# Designing a nanobody against NlpE

The target is the copper resistance protein NlpE from Bacteroidota, or possibly one domain of it. Its site combines a strand bearing aromatic and acidic side chains, a nearby helix and the C-terminal tail.

Target sequence: MKKVFTLGFAIFLTSLTISSFSQSACVEYHVTKCKNPDSKGYSVAEASRSALLLKGQTSEFRFTIYQGKDYRITICGEDALGPYLQYQIVDWETNEVLYDNKDYNYTKEFEFTVLMSKTVRIVVTIPSDSEDPASKSISLRPKSTSMGCIGVLIEEMITPKKGF

The binder is a nanobody of 116 residues, which starts as: EVQLVESGGGLVQAGGSLGLSCSASGLLLGIIIMGWYRQAPGKQREFVARIRSGGNTEYADTVKGRFTISRDNAKNTVYLQMNSLKPEDTAVYYCSSRISRDFWYWGQGTLVTVSS

Here is the predicted structure of the unmutated complex.
Amino acid sequence: MKKVFTLGFAIFLTSLTISSFSQSACVEYHVTKCKNPDSKGYSVAEASRSALLLKGQTSEFRFTIYQGKDYRITICGEDALGPYLQYQIVDWETNEVLYDNKDYNYTKEFEFTVLMSKTVRIVVTIPSDSEDPASKSISLRPKSTSMGCIGVLIEEMITPKKGF
Amino acid sequence: EVQLVESGGGLVQAGGSLGLSCSASGLLLGIIIMGWYRQAPGKQREFVARIRSGGNTEYADTVKGRFTISRDNAKNTVYLQMNSLKPEDTAVYYCSSRISRDFWYWGQGTLVTVSS
Repeated sequence: MKKVFTLGFAIFLTSLTISSFSQSACVEYHVTKCKNPDSKGYSVAEASRSALLLKGQTSEFRFTIYQGKDYRITICGEDALGPYLQYQIVDWETNEVLYDNKDYNYTKEFEFTVLMSKTVRIVVTIPSDSEDPASKSISLRPKSTSMGCIGVLIEEMITPKKGF
Repeated sequence: EVQLVESGGGLVQAGGSLGLSCSASGLLLGIIIMGWYRQAPGKQREFVARIRSGGNTEYADTVKGRFTISRDNAKNTVYLQMNSLKPEDTAVYYCSSRISRDFWYWGQGTLVTVSS
């Protein structure tokens, strides 16, 4: 009985260690890789995210934008994910797409001012490896899916106003 | 997708005034930076004025004191009031909005002609 408990704890700790190491591999990626050296009065919002994602994966998170603030949102990712990283800003309540960087040639950075506070989803899509859809069914062996760190850097500031 | 539509161009005598406007549509979030550029015949497009969402403005030295930029954030609309116009102000005036550092939208342009 004591030996079984000891083995069970060791296996459990090993599994947790692997998961924590994988999460730690992308921690702060948005700060180190997405950050524009010219802050221009922006500060990094706590809603900023980093994650390890696969090609073809979609991931999303909730974020509230507040009236009277300016935002700068930047997506970045490791080269293995390719250049066509997509994100959308979607109204939480209406599901209306407020912004889609795909419509702007997959530009990485978007700045906007908020006229009315609302909750949104930030929806990140990494395109699948679509270069092989016509040829993959016959001769291709399964390939390992490319993965990499992705960052969504959300920067904010109180909308600067004229003095006096 | 964003669309910019200018209006207010035309012919005016030197010393006169003219107001331009530009409306942006197709973006459901507020545009931080809107502005005006101009291109005279045979010359490069040059900066005229820009305004941020909070009202901070910047002007080219050649128009300071004569031109005033303003905006209506609720309408995503920018205005350029041009006073004390000179023949050298003759140009096609373009509205601009910045989506990102590397991605700008431009209107079709409106011609302003200042005659002596």

All structures and binding outcomes here are computed predictions, not measurements. Numbering runs sequentially along each chain and follows no antibody scheme. Target residues are marked as such, and all others belong to the binder. Each step mutates the current lead, the best design so far, and is compared with it.

## The strand and its flanks

Is it true that G to E at position 55 and I to M at position 99 would leave binding unaffected? G55, in CDR2, grazes target P160 and K162. I99, in CDR3, rests against target Y104 and F110 and shares a backbone hydrogen bond with target E111.

Yes, predicted binding is essentially unaffected, and neither mutation is kept. E55 only brushes target K162, while M99 keeps the contacts of isoleucine, probably because it offers similar hydrophobic bulk.

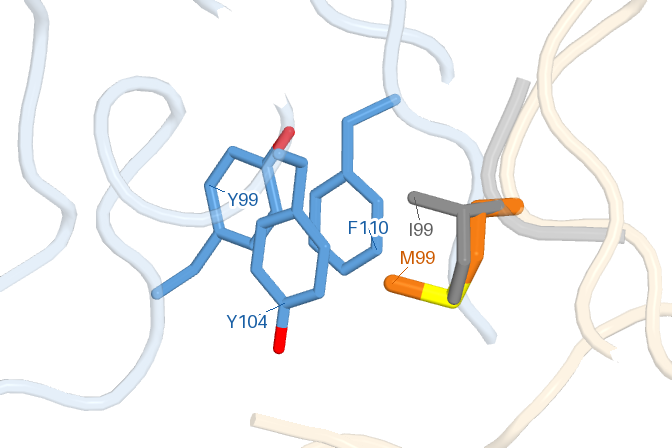
I to M at position 99, with the old side chain in gray, the new one in orange, and target Y99, Y104 and F110 in blue. Only one of the repeated predictions is pictured each time, with dashes for its possible hydrogen bonds; the description keeps to bonds found in a majority of the models.

If the binder carried L to T at position 28 and I to L at position 99, would it bind more strongly? L28, in CDR1, lies against target E96 and L98, and I99 against target Y104 and F110.

Yes, binding is predicted to strengthen, and this becomes the current lead. L99 preserves the old contacts, T28 only skims its neighbors, and hydrogen bonds from S53 to target D70 and S100 to target T107 disappear. A small polar residue may suit the acidic target E96 better, but the contacts do not clearly explain the gain.

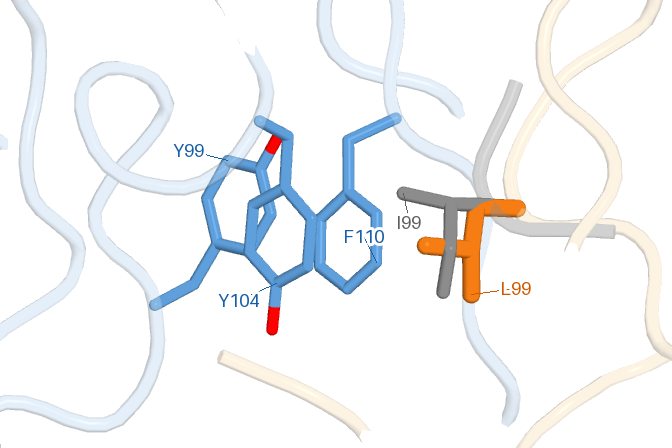
I to L at position 99, beside target Y99, Y104 and F110.

True or false: with L to N at position 27 and S to I at position 100, the binder no longer binds as well as the current lead? L27 touches target F110, and S100 touches target E109.

True, predicted binding is far weaker. The variant cannot be placed reliably, so its contacts are unknown. Asparagine may be too polar for the aromatic ring, or isoleucine may crowd the strand.

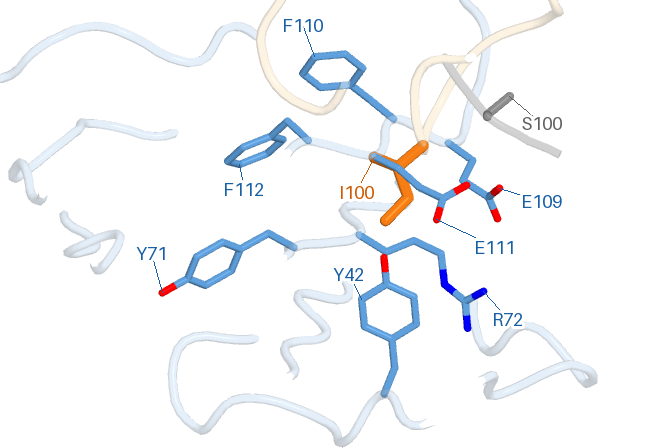
S to I at position 100, overlaid on the earlier design's pose near target E109, F110 and E111.

Would I to S at position 32 and S to P at position 100 cost some binding? I32 nestles among target D70, E111, F112 and T113, while S100 meets target E109.

Yes, a great deal of predicted binding is lost, and again no dependable pose emerges. Serine probably fills less of the space at position 32, and proline may distort CDR3, but their effects cannot be separated.

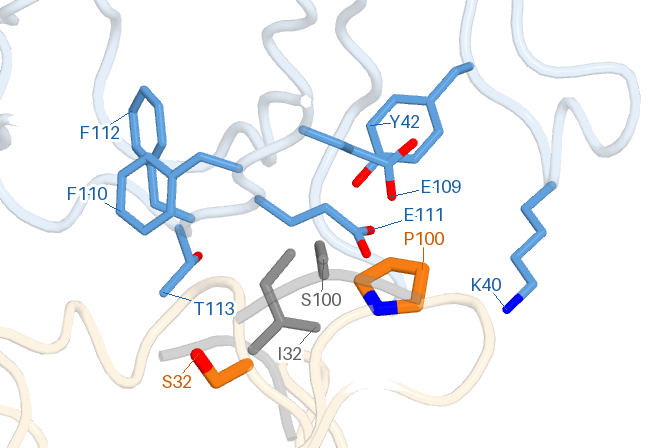
I to S at position 32 and S to P at position 100, overlaid on the earlier design's pose along target E109 to T113.

## The tail and the hydrophobic patch

Would G to N at position 54 leave binding unaffected? G54 makes a backbone hydrogen bond with target K162 in the tail.

Yes, computed binding is about the same, so the current lead stands. N54 touches target P160 and bonds to its backbone, while N56 switches its hydrogen bond from the backbone of target K162 to that of target G163. This looks like an even trade.

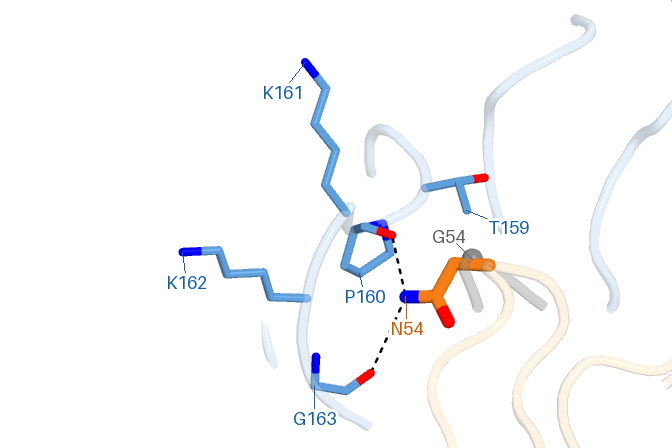
G to N at position 54, alongside target T159 to G163.

With L to F at position 29 and R to P at position 101, would binding get stronger? L29 sits against target L98, F110 and F112. R101 hydrogen-bonds to target N36 and holds target E109 through a salt bridge and a backbone hydrogen bond.

No, it is predicted to weaken sharply. F29 additionally reaches target I65 and I89, but P101 merely touches target E109, and N73 leaves target L115. Losing arginine's polar bonds is a likely cause, though the larger ring may also shift the fit.

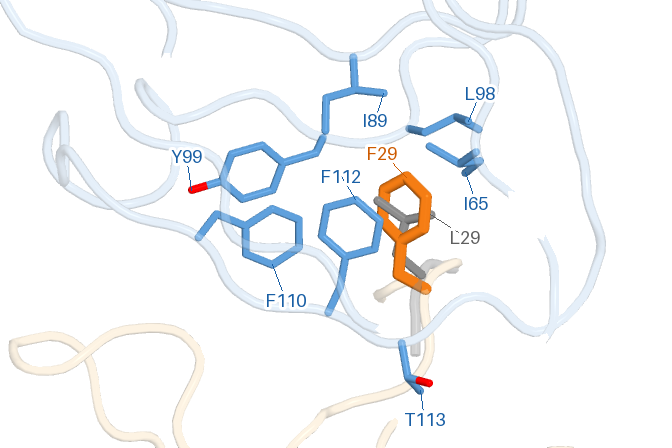
L to F at position 29, among target I65, I89, L98, F110 and F112.

True or false: with G to N at position 54 and L to I at position 99, binding falls below that of the current lead? G54 bonds to the backbone of target K162, and L99 contacts target Y104, F110 and E111.

False, it is predicted to bind just as well, and neither mutation is kept. N54 bonds to the backbone of target P160 and G163, and I99 keeps leucine's contacts. Since N54 alone is neutral, isoleucine and leucine appear interchangeable here, which hints that T28 supplies the earlier gain.

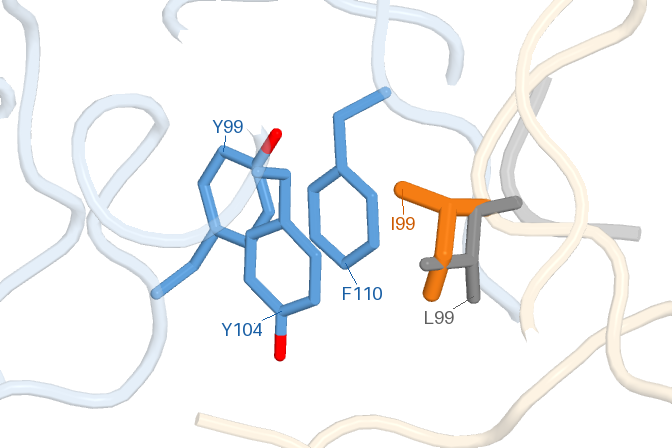
L to I at position 99, beside target Y99, Y104 and F110.

## CDR3 between helix and strand

True or false: F to L at position 103 would cost some binding? F103 leans on target Y104 in the helix.

False, the binder gains predicted binding, and L103 joins the current lead. It touches both target Y104 and T107, and S100 gains a hydrogen bond to the backbone of target E109. The smaller side chain may let CDR3 settle more closely.

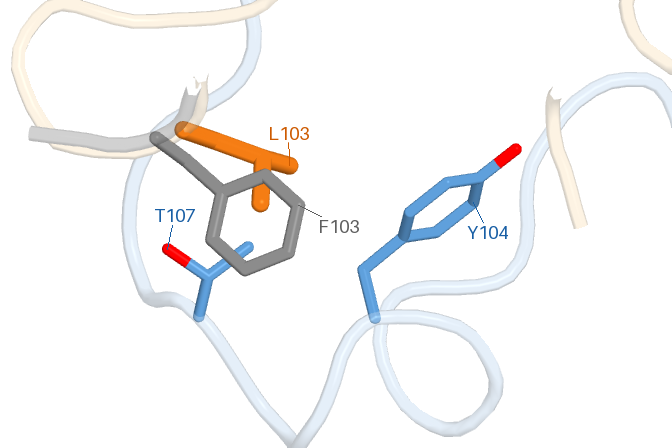
F to L at position 103, next to target Y104 and T107.

Is it true that G to N at position 54 would leave binding unaffected now that L103 is present? Over in CDR2, G54 still pairs with the backbone of target K162.

Yes, predicted binding hardly moves, and glycine stays. N54 and R52 engage target P160, and I33 and R50 reach target F164, but N56 loses its bond to target K162. Extra contacts with a possibly mobile tail may be worth little.

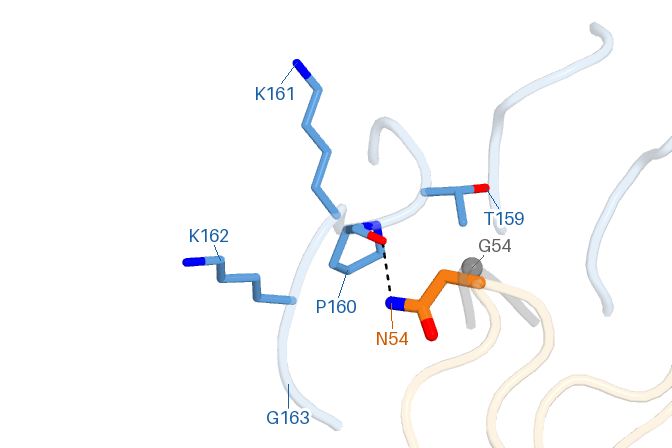
G to N at position 54, near target P160, K162 and G163.

Would S to L at position 100 strengthen binding? S100 lies against target E109 and hydrogen-bonds to its backbone.

No, modelled binding weakens instead. L100 still touches target E109, but the hydrogen bond goes, as do the backbone bonds from L99 to target E111 and R101 to target E109. Added bulk seems to pry CDR3 from the strand.

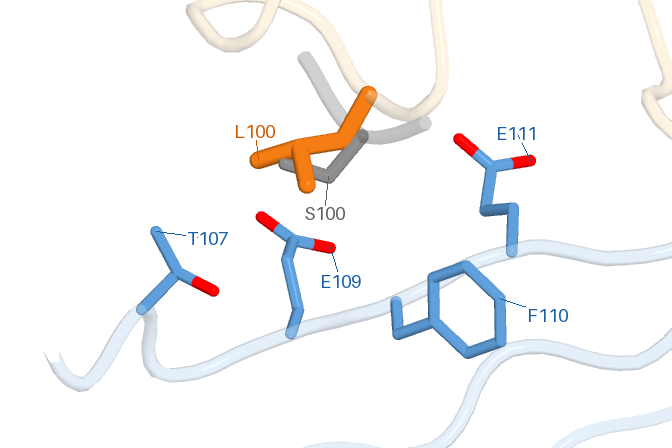
S to L at position 100, with target T107, E109, F110 and E111.

True or false: with I to L at position 32 and S to H at position 100, the binder falls short of the current lead? I32 contacts target D70, E111, F112 and T113, and S100 bonds to target E109.

True, it is expected to bind far less well. L32 loses target F112 and T113. H100 hydrogen-bonds to target T107, but R101 loses its backbone bond to target E109. Altered branching at 32 and bulk at 100 could both contribute.

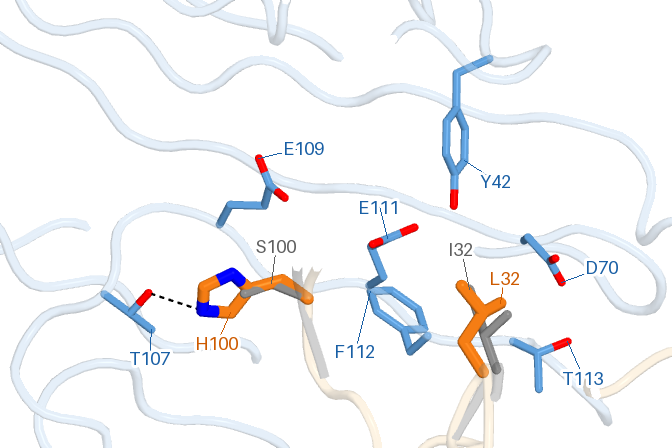
I to L at position 32 and S to H at position 100, with target D70, T107, E109 and E111 to T113.

Would R to P at position 101 alone cost the binder some binding? R101 bonds to target N36 and engages target E109 through both charge and backbone.

Yes, predicted binding drops. P101 touches target E109 but makes none of those bonds. Proline has neither a positive charge nor a backbone NH, which probably makes it a poor partner for this acidic strand.

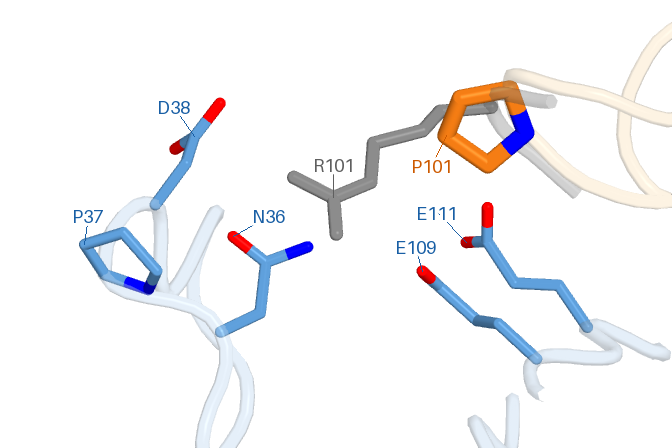
R to P at position 101, near target N36, E109 and E111.

Is binding unaffected by G to Y at position 55 together with S to Y at position 100? G55 grazes target K162, and S100 bonds to the backbone of target E109.

No, computed binding falls steeply. Y55 remains peripheral, while Y100 presses on target T107 and E109, and R101 again loses its backbone bond. Crowding at 100 is the likelier cause, although this pair does not isolate it.

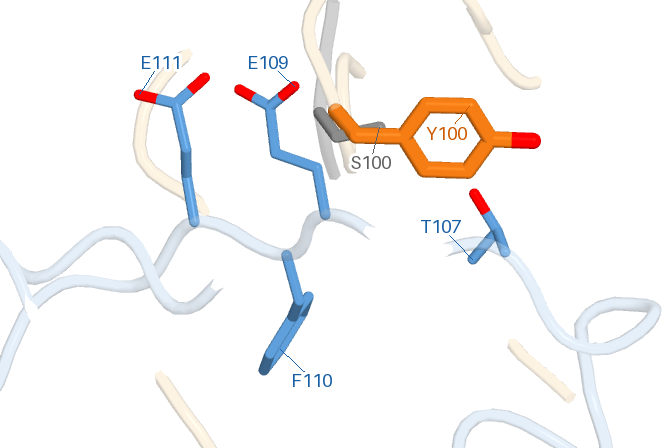
S to Y at position 100, with target T107, E109, F110 and E111.

If the binder carried L to R at position 99, would binding get stronger? L99 rests against target Y104 and F110, with its backbone bonded to target E111.

No, it is predicted to become much weaker. R99 keeps the backbone bond and target F110 but loses target Y104, and L27 parts from target F110. A charge is probably unwelcome where isoleucine, leucine and methionine all fit.

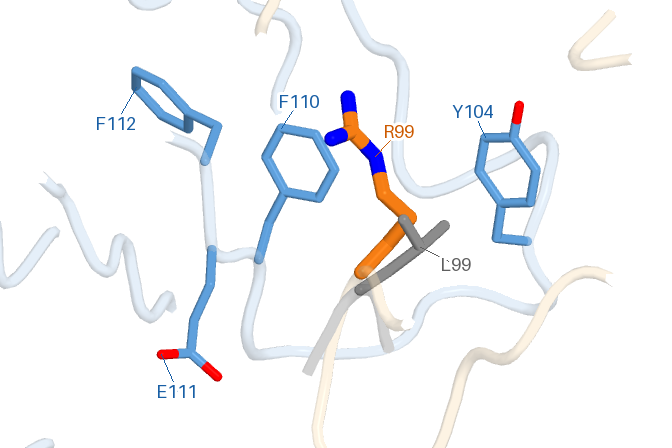
L to R at position 99, among target Y104, F110, E111 and F112.

## CDR2 between strand and tail

True or false: with S to A at position 53 and G to N at position 54, the binder no longer matches the current lead? S53 touches target T113, and G54 bonds to the backbone of target K162.

False, it is predicted to bind better, and both mutations are kept. A53 stays against target T113, N54 bonds to the backbone of target T159 and P160, and I33 and R50 meet target F164. N56 loses target K162, and S100 loses its hydrogen bond to target E109. Because N54 alone is neutral, the gain appears to need A53, by itself or together with N54. Alanine may help by removing a hydroxyl that has no partner on the target.

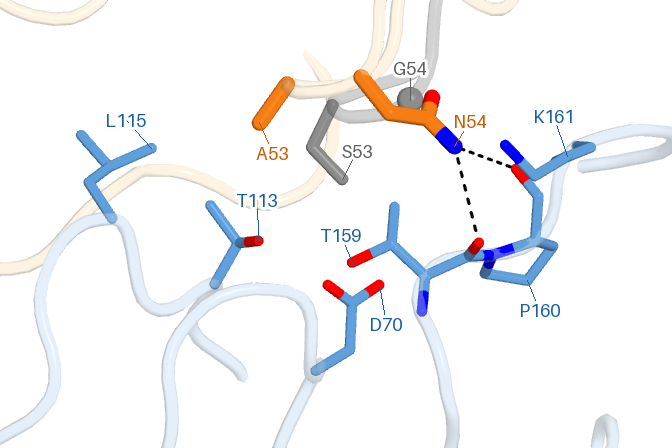
S to A at position 53 and G to N at position 54, with target D70, T113, T159 and P160.

## The whole interface

The best design overall carries T28, A53, N54, L99 and L103, and its sequence is: EVQLVESGGGLVQAGGSLGLSCSASGLTLGIIIMGWYRQAPGKQREFVARIRANGNTEYADTVKGRFTISRDNAKNTVYLQMNSLKPEDTAVYYCSSRLSRDLWYWGQGTLVTVSS

It is predicted to bind far better than the starting design, and its interface is modelled with confidence.

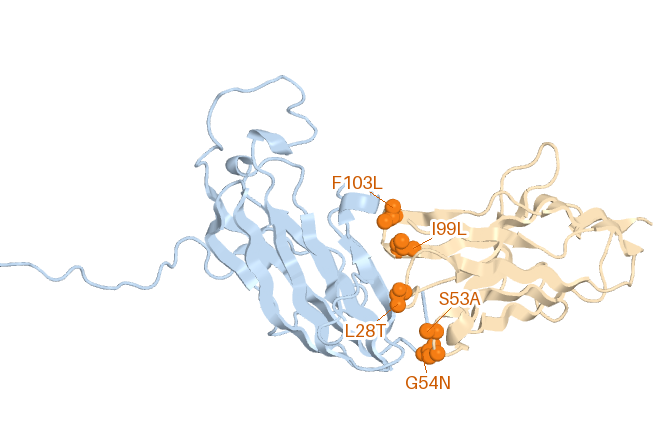
The final complex, with the target in pale blue, the binder in pale orange and side chains that differ from the start as orange spheres.

The predictions favor a binder that follows the target's strand, with backbone hydrogen bonds from G30, L99 and R101 to target T113, E111 and E109. Hydrophobic L27, L29 and I32 cover target F110 and F112, while R98 pairs with the charge of target E111. Beside target Y104, they favor a nonpolar chain at 99 and leucine over phenylalanine at 103. At the edges, they favor a small polar threonine at 28, and alanine at 53 alongside an asparagine at 54 that reaches the tail's backbone.

They also favor a small serine at 100 and arginine at 101. The mutations to avoid, by these predictions, are arginine at 99, bulk at 100 and proline at 101. Replacing L27, L29 or I32 also looks risky, though each is tested only alongside another mutation.